The target is a protein from Eubacteriales annotated with a prokaryotic membrane lipoprotein lipid attachment site profile, possibly one domain of it: MSCPNCKCNKSKISNDEYEELKEYFKDEIQDYKIVDYIKDNGNHSSYVEVELEDYIVEIEDIDTDNLNLDKVIDALIRNSVK

The starting binder is a nanobody (VHH) of 123 residues: QVQLVETGGGLVQAGGSLRLSCVASGGTENIFQMGWFRQAPGKERDFVAGISIRRGRTYYQDSVKGRFTISRDNAKNTVYLQMNSLKPEDTAVYYCKASLMFFGRGLQIELVWGRGTLVTVSS

The two are predicted to dock like this:
Amino acid sequence: MSCPNCKCNKSKISNDEYEELKEYFKDEIQDYKIVDYIKDNGNHSSYVEVELEDYIVEIEDIDTDNLNLDKVIDALIRNSVK
Amino acid sequence: QVQLVETGGGLVQAGGSLRLSCVASGGTENIFQMGWFRQAPGKERDFVAGISIRRGRTYYQDSVKGRFTISRDNAKNTVYLQMNSLKPEDTAVYYCKASLMFFGRGLQIELVWGRGTLVTVSS
Repeated sequence: MSCPNCKCNKSKISNDEYEELKEYFKDEIQDYKIVDYIKDNGNHSSYVEVELEDYIVEIEDIDTDNLNLDKVIDALIRNSVK
Repeated sequence: QVQLVETGGGLVQAGGSLRLSCVASGGTENIFQMGWFRQAPGKERDFVAGISIRRGRTYYQDSVKGRFTISRDNAKNTVYLQMNSLKPEDTAVYYCKASLMFFGRGLQIELVWGRGTLVTVSS
């Protein structure tokens, strides 16, 4: 996979860009919850459902142990910024 | 598809004021946050100020609080940075940034940057 000279740099975010997004989501997330379910193979799994004003976002690959807002925001940013 | 164009940079004496403008065009309906970053020679690009589009909340780096004001003109898709009490340490290329949110097969966030405008503050 080759990287166009500008896009790799633009897809990675600096600490300042991350903190700006984090402050935004602190204000915009209205609620979140853990949703447990059983897969077709019988294994137990979970995802986090995040409520924004106009949208519900599902986060699948997140560690739900001691889940807090900071972990939800971090996962939301990591899963959404390309 | 979103494009950002900064204007308003230039040379100004210490203690002076300058107003930067950033005009967004293209698919601007997906912009949820806009802001200003700056890069001084030999340094990394640093956050200056930001504004959320829906709620209009503003955020500032500590070093510019009380001197800089970010604002938005909803009708023009334009964000401004009013810079007062300028210091030589404010000298930098100032970049406009937009954060875009898309919903397709999940949430996607894209960051878009302008070309930058140079601000030089002389002593």

The site centers on an acidic helical stretch of the target, from Asp16 to Glu28, which also carries Leu21, Tyr24 and Phe25. Nearby lie Ile13, a loop from Leu52 to Tyr55, Val57 on a strand, and the segment from Leu76 to Lys82. The nanobody meets this surface with all three CDRs and part of its framework.

Residues are numbered sequentially along each chain, without an antibody numbering scheme. All structures and effects on binding come from a model's calculations, not from measurement. Each variant is compared with the parent sequence, the best design up to that point, and every change is in the binder.

The first variant carries Gln33Leu in CDR1, and its predicted binding is stronger. The glutamine lies against target Glu20 and hydrogen bonds to its backbone. Leucine gives up that bond but keeps the contact and also reaches target Tyr24. Covering an aromatic ring with a nonpolar side chain is apparently worth more here than the hydrogen bond. This variant becomes the parent sequence.

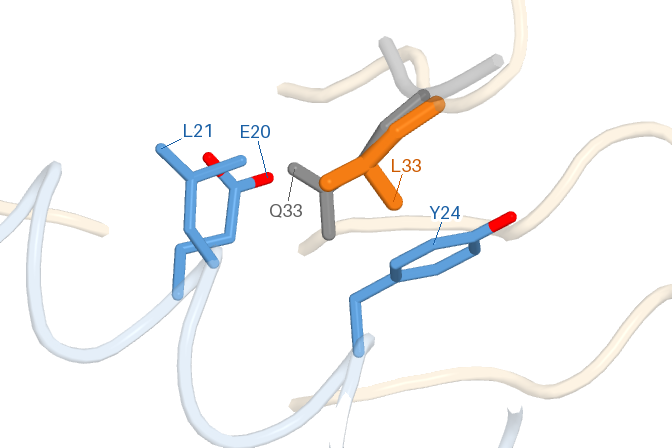
Gln33Leu beside target Glu20, Leu21 and Tyr24, with the old side chain gray, the new one orange and the target's residues blue. Each close-up shows one of several predicted models, with close polar atoms joined by dashes; only those that persist from model to model count as bonds in the text.

Leu33Arg, at the same position, is disfavored by the calculation. The model cannot place this variant reliably, so nothing definite replaces the leucine's contacts with target Glu20 and Tyr24. A positive charge might seem suited to an acidic helix, but arginine is probably too long and polar for this spot. Leu33 stays.

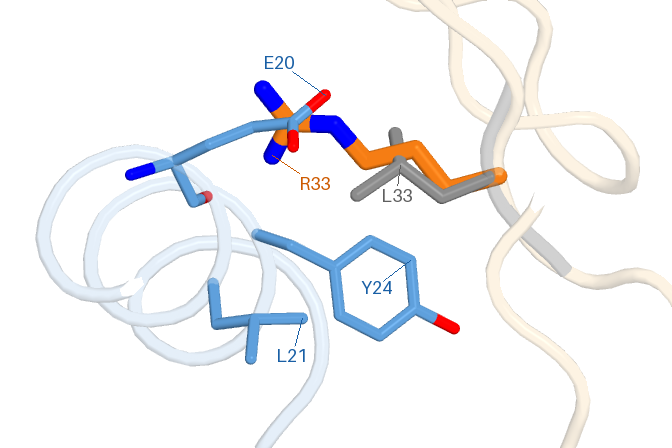
Leu33Arg, overlaid on the parent's pose, with target Glu20, Leu21 and Tyr24.

With Arg54Tyr and Arg57His together in CDR2, computed binding goes down. In the parent, Arg54 forms salt bridges with target Glu53 and Asp54, and Arg57 with target Asp27. Tyrosine is neutral and histidine largely so, and the variant has no dependable pose. Loss of charge pairing is a likely cause, though it cannot be assigned to either position. Both arginines are retained.

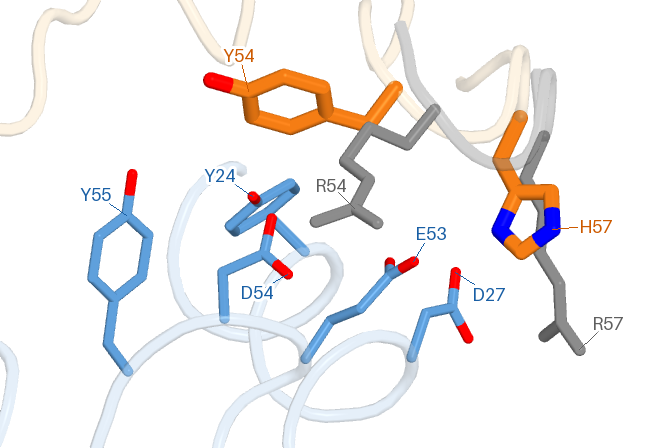
Arg54Tyr and Arg57His with target Tyr24, Asp27, Glu53, Asp54 and Tyr55.

The combination of Leu33Asn and Arg55Leu, in CDR1 and CDR2, is inferior by the score. Asn33 hydrogen bonds to target Glu20 and touches Glu17, but lacks the leucine's contact with Tyr24. Arg55 bridges target Glu28 and Glu53 and bonds to the backbone of Asp27, whereas Leu55 only grazes Glu23.

The binder shifts, and its Phe32 and Phe37 lose contacts while Ser52, Arg54 and Arg57 find new ones. A nonpolar contact and the salt bridges go at once, so either change could be responsible, and neither is kept.

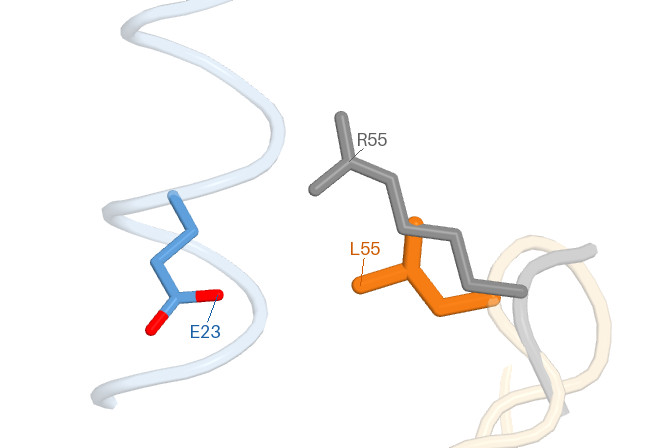
Arg55Leu near target Glu23, with the parent overlaid on the variant's pose.

Tyr59Trp in CDR2 leaves predicted binding about the same. Both side chains rest against target Glu23 and Tyr24 and hydrogen bond to Asp27, although the tyrosine also packs against that aspartate. The larger ring seems to do much the same job, and the parent sequence is unchanged.

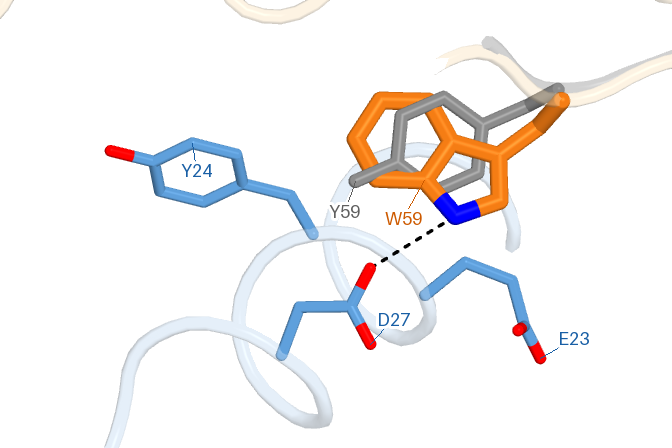
Tyr59Trp with target Glu23, Tyr24 and Asp27.

For Phe103Ala in CDR3, the score is essentially level with the parent's. The phenylalanine's only partner is target Tyr55, which alanine still touches. In this pose the ring appears to add little beyond what a methyl group supplies. With no gain from the change, Phe103 remains.

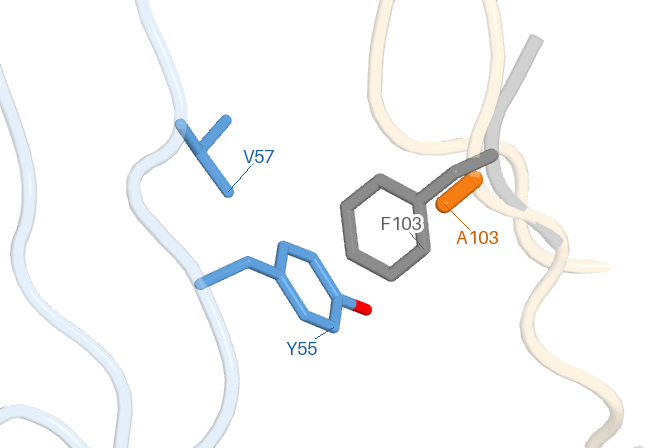
Phe103Ala with target Tyr55 and Val57.

The Leu111Ser variant, changed near the end of CDR3, is predicted to bind more weakly. Leucine contacts target Ile13, while serine makes a hydrogen bond to Glu17 instead. The pose moves, giving binder Met101, Phe103 and Ile109 new contacts but drawing framework Phe37 away from target Glu17 and Glu20. A surface hydrogen bond, which competes with water, is probably poor compensation for the lost hydrophobic contact. The change is dropped.

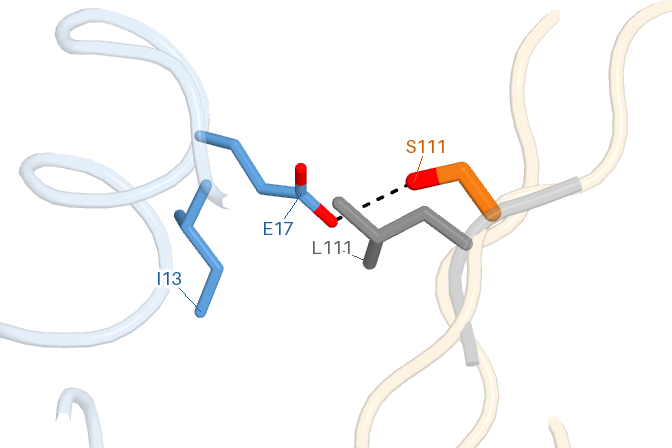
Leu111Ser with target Ile13 and Glu17.

Ile109Thr, also in CDR3, lowers computed binding. The isoleucine sits against target Phe25, Ser80 and Val81, and its backbone hydrogen bonds to the backbones of Ser80 and Lys82. With threonine the model finds no arrangement it can trust. Threonine retains the branched shape and could in principle make the same backbone bonds, so the likely fault is a smaller, more polar side chain in a hydrophobic setting. Ile109 is kept.

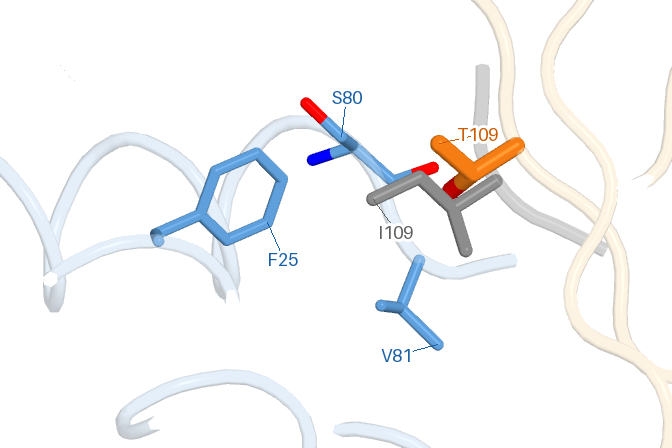
Ile109Thr, overlaid on the parent's pose, with target Phe25, Ser80 and Val81.

Tyr59Val and Leu111Phe are made together, and the pair is favored by the calculation. Valine keeps only the contact with target Glu23, giving up Tyr24 and the hydrogen bond to Asp27. Phenylalanine extends the reach of position 111 from target Ile13 alone to Ile13, Glu17, Leu21 and Val81.

The framework adjusts as well. Binder Arg45 gains a hydrogen bond to target Ser14 and salt bridges to Asp16 and Glu17, and binder Asp46 no longer sits near the like charge of Asp16, although Phe37 and Phe47 each lose an interaction. Fuller hydrophobic packing and better charge pairing are plausible reasons for the gain, but this variant cannot divide the credit between its changes. Both pass into the parent sequence.

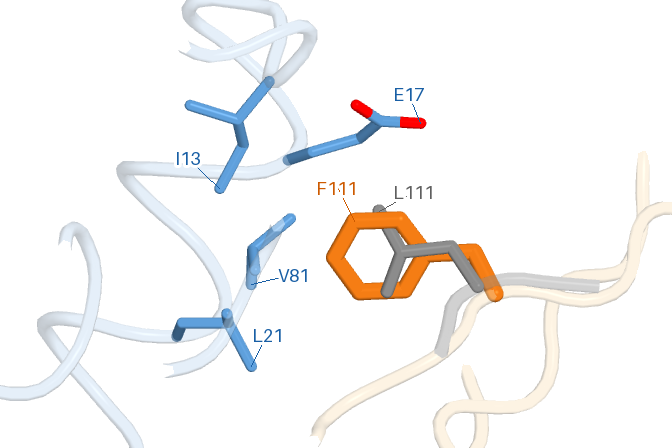
Leu111Phe with target Ile13, Glu17, Leu21 and Val81.

When Val59Phe is combined with Met101Phe in CDR3, predicted binding is far weaker. The nanobody adopts a different pose. Position 59 moves from target Glu23 to Asp16 and Glu20, and position 101 from target Tyr55 to Leu21 and Tyr24. The two rings may not fit the parent's arrangement together, but since tyrosine and tryptophan were both accommodated at 59 earlier, bulk there is not a sufficient explanation. Neither change is adopted.

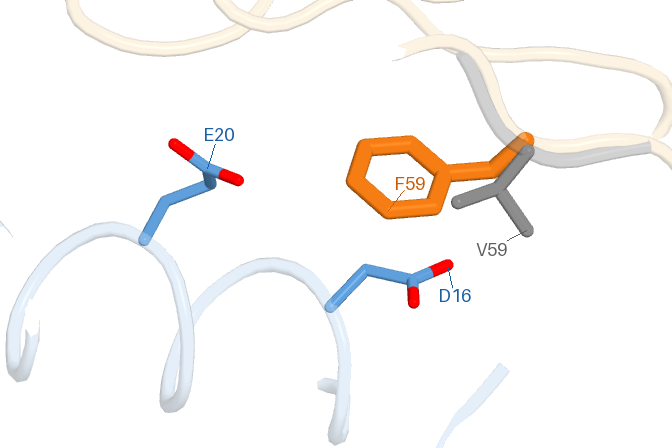
Val59Phe near target Asp16 and Glu20, with the parent overlaid on the variant's pose.

The calculation makes little distinction between Arg55Lys and the parent. By now Arg55 only brushes target Glu28 and Glu53. Lysine forms salt bridges with both, and binder Arg57 gains a contact with target Asp27. These additions bring no clear benefit, perhaps because exposed ion pairs repay little more than the cost of displacing water. Either positive residue serves, and arginine stays.

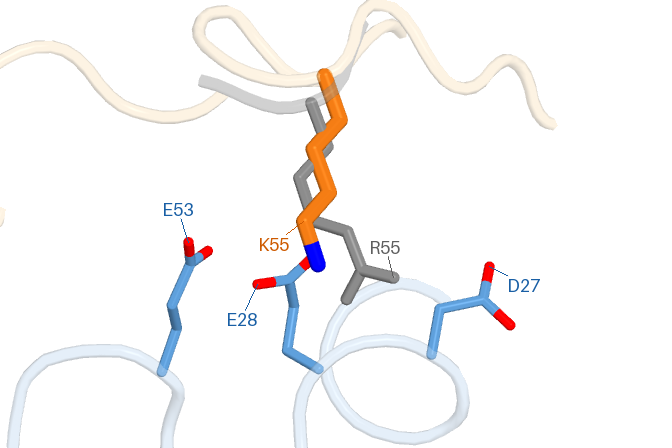
Arg55Lys with target Asp27, Glu28 and Glu53.

Phe111Tyr is far inferior by the score. The parent's ring lies among target Ile13, Glu17, Leu21 and Val81, and with one hydroxyl added the complex can no longer be modelled with confidence. The hydroxyl presumably crowds this mostly nonpolar pocket, or would be buried without a hydrogen-bonding partner. The parent keeps Phe111.

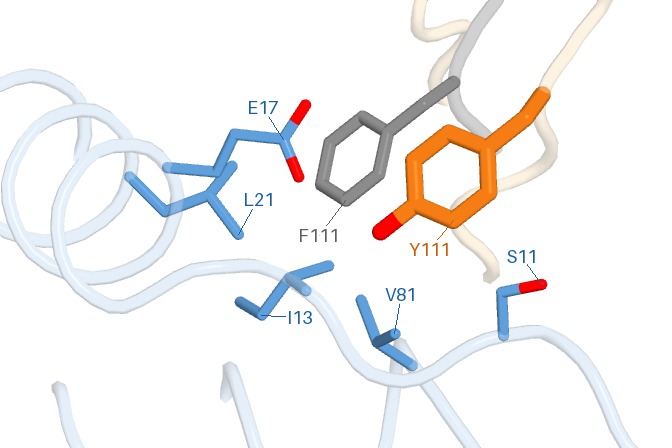
Phe111Tyr with target Ser11, Ile13, Glu17, Leu21 and Val81.

Computed binding falls sharply with Arg54Val and Lys97Asn, in CDR2 and CDR3. Arg54 pairs with target Glu53 and Asp54, whereas valine finds no lasting partner. Lys97 lies along target Glu17 and forms a salt bridge with Glu20, which asparagine scarcely reaches. Binder Arg45 also loses its bonds to target Ser14 and Asp16, and binder Asp46 is again close to Asp16. Removing two positive charges opposite so acidic a surface probably explains the fall, though their separate shares are unknown. Both changes are discarded.

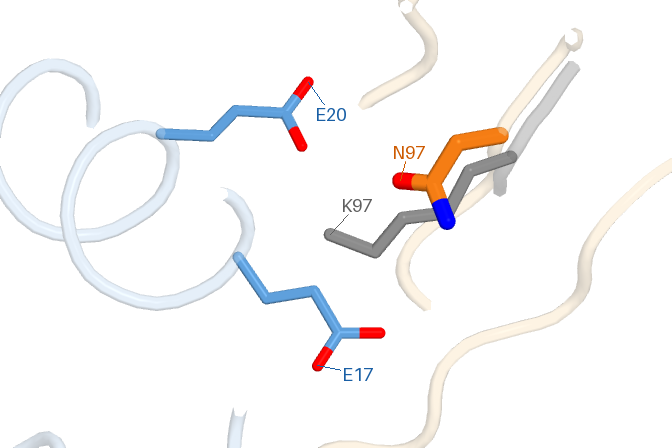
Lys97Asn with target Glu17 and Glu20.

With Phe32Leu in CDR1, the nanobody is predicted to bind more tightly. Local contacts do not explain this, since phenylalanine touches target Leu21 and Tyr24 and leucine only skims Tyr24. The gains are elsewhere: binder Met101 meets target Tyr24, Phe103 meets Leu52, and Phe47 meets Glu19. The smaller side chain may leave room for CDR3 to settle against the target. Leu32 joins the parent sequence.

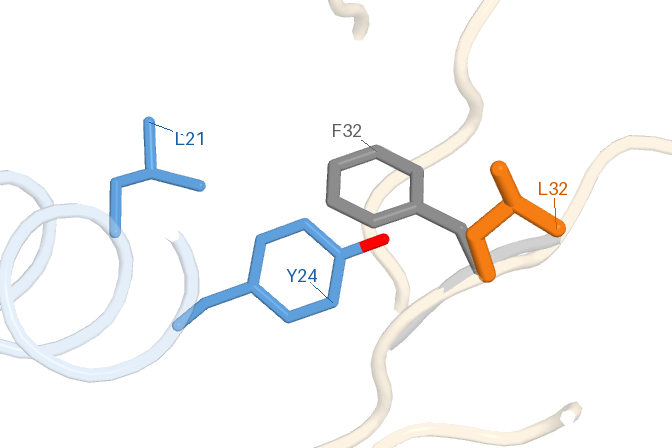
Phe32Leu with target Leu21 and Tyr24.

Gln108Leu in CDR3 has no appreciable effect on computed binding. Glutamine makes a glancing contact with target Ser80, and leucine lies against Lys82 instead. The position seems to be peripheral, where a nonpolar group has little to bury. Gln108 is left in place.

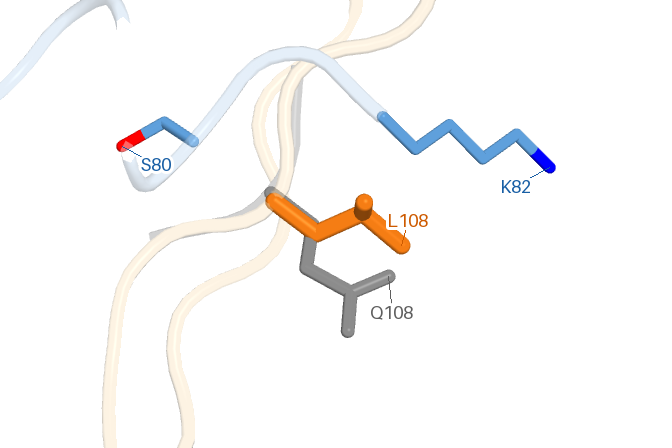
Gln108Leu with target Ser80 and Lys82.

The variant with Leu33Asp and Arg57Tyr is strongly disfavored by the calculation. In the parent, Leu33 covers target Glu20 and Tyr24, while Arg57 has only a marginal contact with Asp27. The variant's placement is too uncertain to give contacts. A carboxylate beside target Glu20 would be repelled, and both changes make the binder more negative against an acidic site. The aspartate is a reasonable suspect but is not tested alone, and neither change is retained.

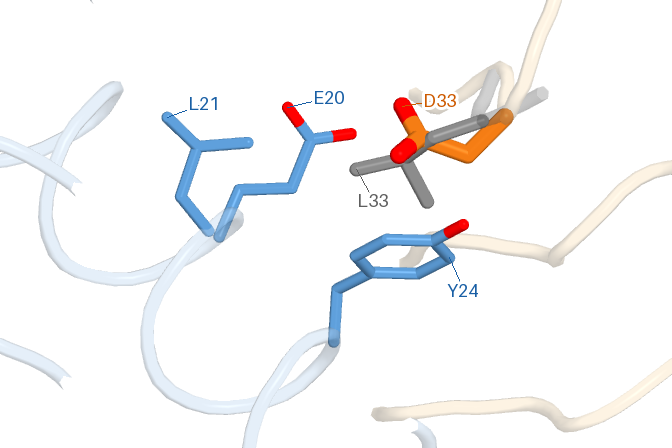
Leu33Asp, overlaid on the parent's pose, with target Glu20, Leu21 and Tyr24.

Phe103Ala is now made in the current parent sequence, and predicted binding is much weaker. Here the phenylalanine touches target Leu52, Tyr55 and Val57, and the alanine variant has no reliable pose. The same change was neutral when the ring met only Tyr55. The intervening changes appear to have seated it in a hydrophobic patch, so that tolerance in one background does not carry over to the next. Phe103 is retained.

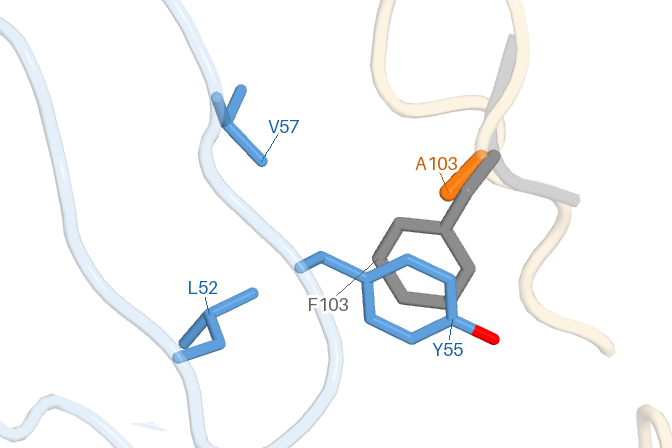
Phe103Ala with target Leu52, Tyr55 and Val57.

Phe111Leu restores the original residue at that position, and computed binding goes down. Leucine still touches target Ile13, Glu17 and Val81 but falls short of Leu21. Binder Ile109 also loses Leu21 and Phe47 loses Glu19, despite a new contact from Met101 to target Phe25 and a backbone bond from Ile109 to Lys82. This single change shows that phenylalanine has value of its own in this background, probably by filling the pocket more completely. It stays.

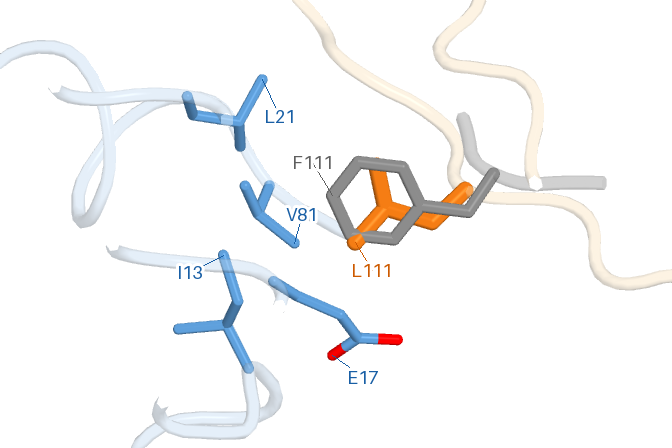
Phe111Leu with target Ile13, Glu17, Leu21 and Val81.

The Phe103Leu variant is predicted to bind far more weakly. Leucine keeps target Tyr55 but loses Leu52 and Val57. Binder Arg54 and Lys97 gain salt bridges and Leu32 moves closer to target Tyr24, while framework Phe37 and Arg45 lose contacts with the acidic helix and Ser14. Hydrophobic character alone is evidently insufficient in this parent, where the breadth of the ring seems necessary to span the patch. The change is not kept.

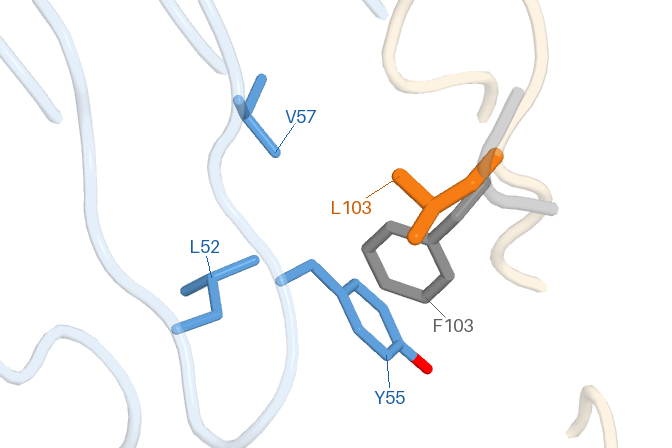
Phe103Leu with target Leu52, Tyr55 and Val57.

The best design overall is the parent sequence reached with Phe32Leu, which also carries Gln33Leu, Tyr59Val and Leu111Phe. It is far superior to the starting nanobody by the score, and its interface is modelled with confidence.

Its sequence is: QVQLVETGGGLVQAGGSLRLSCVASGGTENILLMGWFRQAPGKERDFVAGISIRRGRTVYQDSVKGRFTISRDNAKNTVYLQMNSLKPEDTAVYYCKASLMFFGRGLQIEFVWGRGTLVTVSS

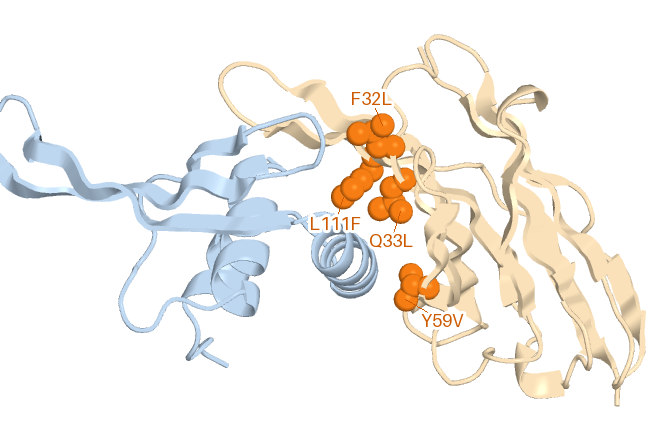
The whole final complex, with the target pale blue, the binder pale orange and the side chains that differ from the start as orange spheres.

The predictions favor a binder that fits nonpolar side chains closely to this target's hydrophobic patches and surrounds them with positive charge. CDR3 carries much of the interface. Position 111 does best with phenylalanine among target Ile13, Leu21 and Val81. Position 109 favors isoleucine against target Leu21, Phe25 and Val81, with a backbone bond to Ser80, and position 103 needs its ring once it spans target Leu52, Tyr55 and Val57. Binder Leu107 adds contacts with target Phe25, Val57 and Leu76, but was never varied. In CDR1, leucine is preferred at 33, against target Tyr24, and at 32, where it may make room for other contacts.

Binder Arg45, Arg54, Arg55 and Lys97 pair with the target's acidic residues. The calculations support keeping this positive charge, although charges were removed only in double changes and Arg45 was not tested. Lysine is acceptable at 55, and positions 59 and 108 allow some latitude. The changes to avoid are charged residues at 33, small polar ones at 109 or 111, tyrosine at 111, a smaller side chain at a well-seated 103, and the combination of phenylalanines at 59 and 101.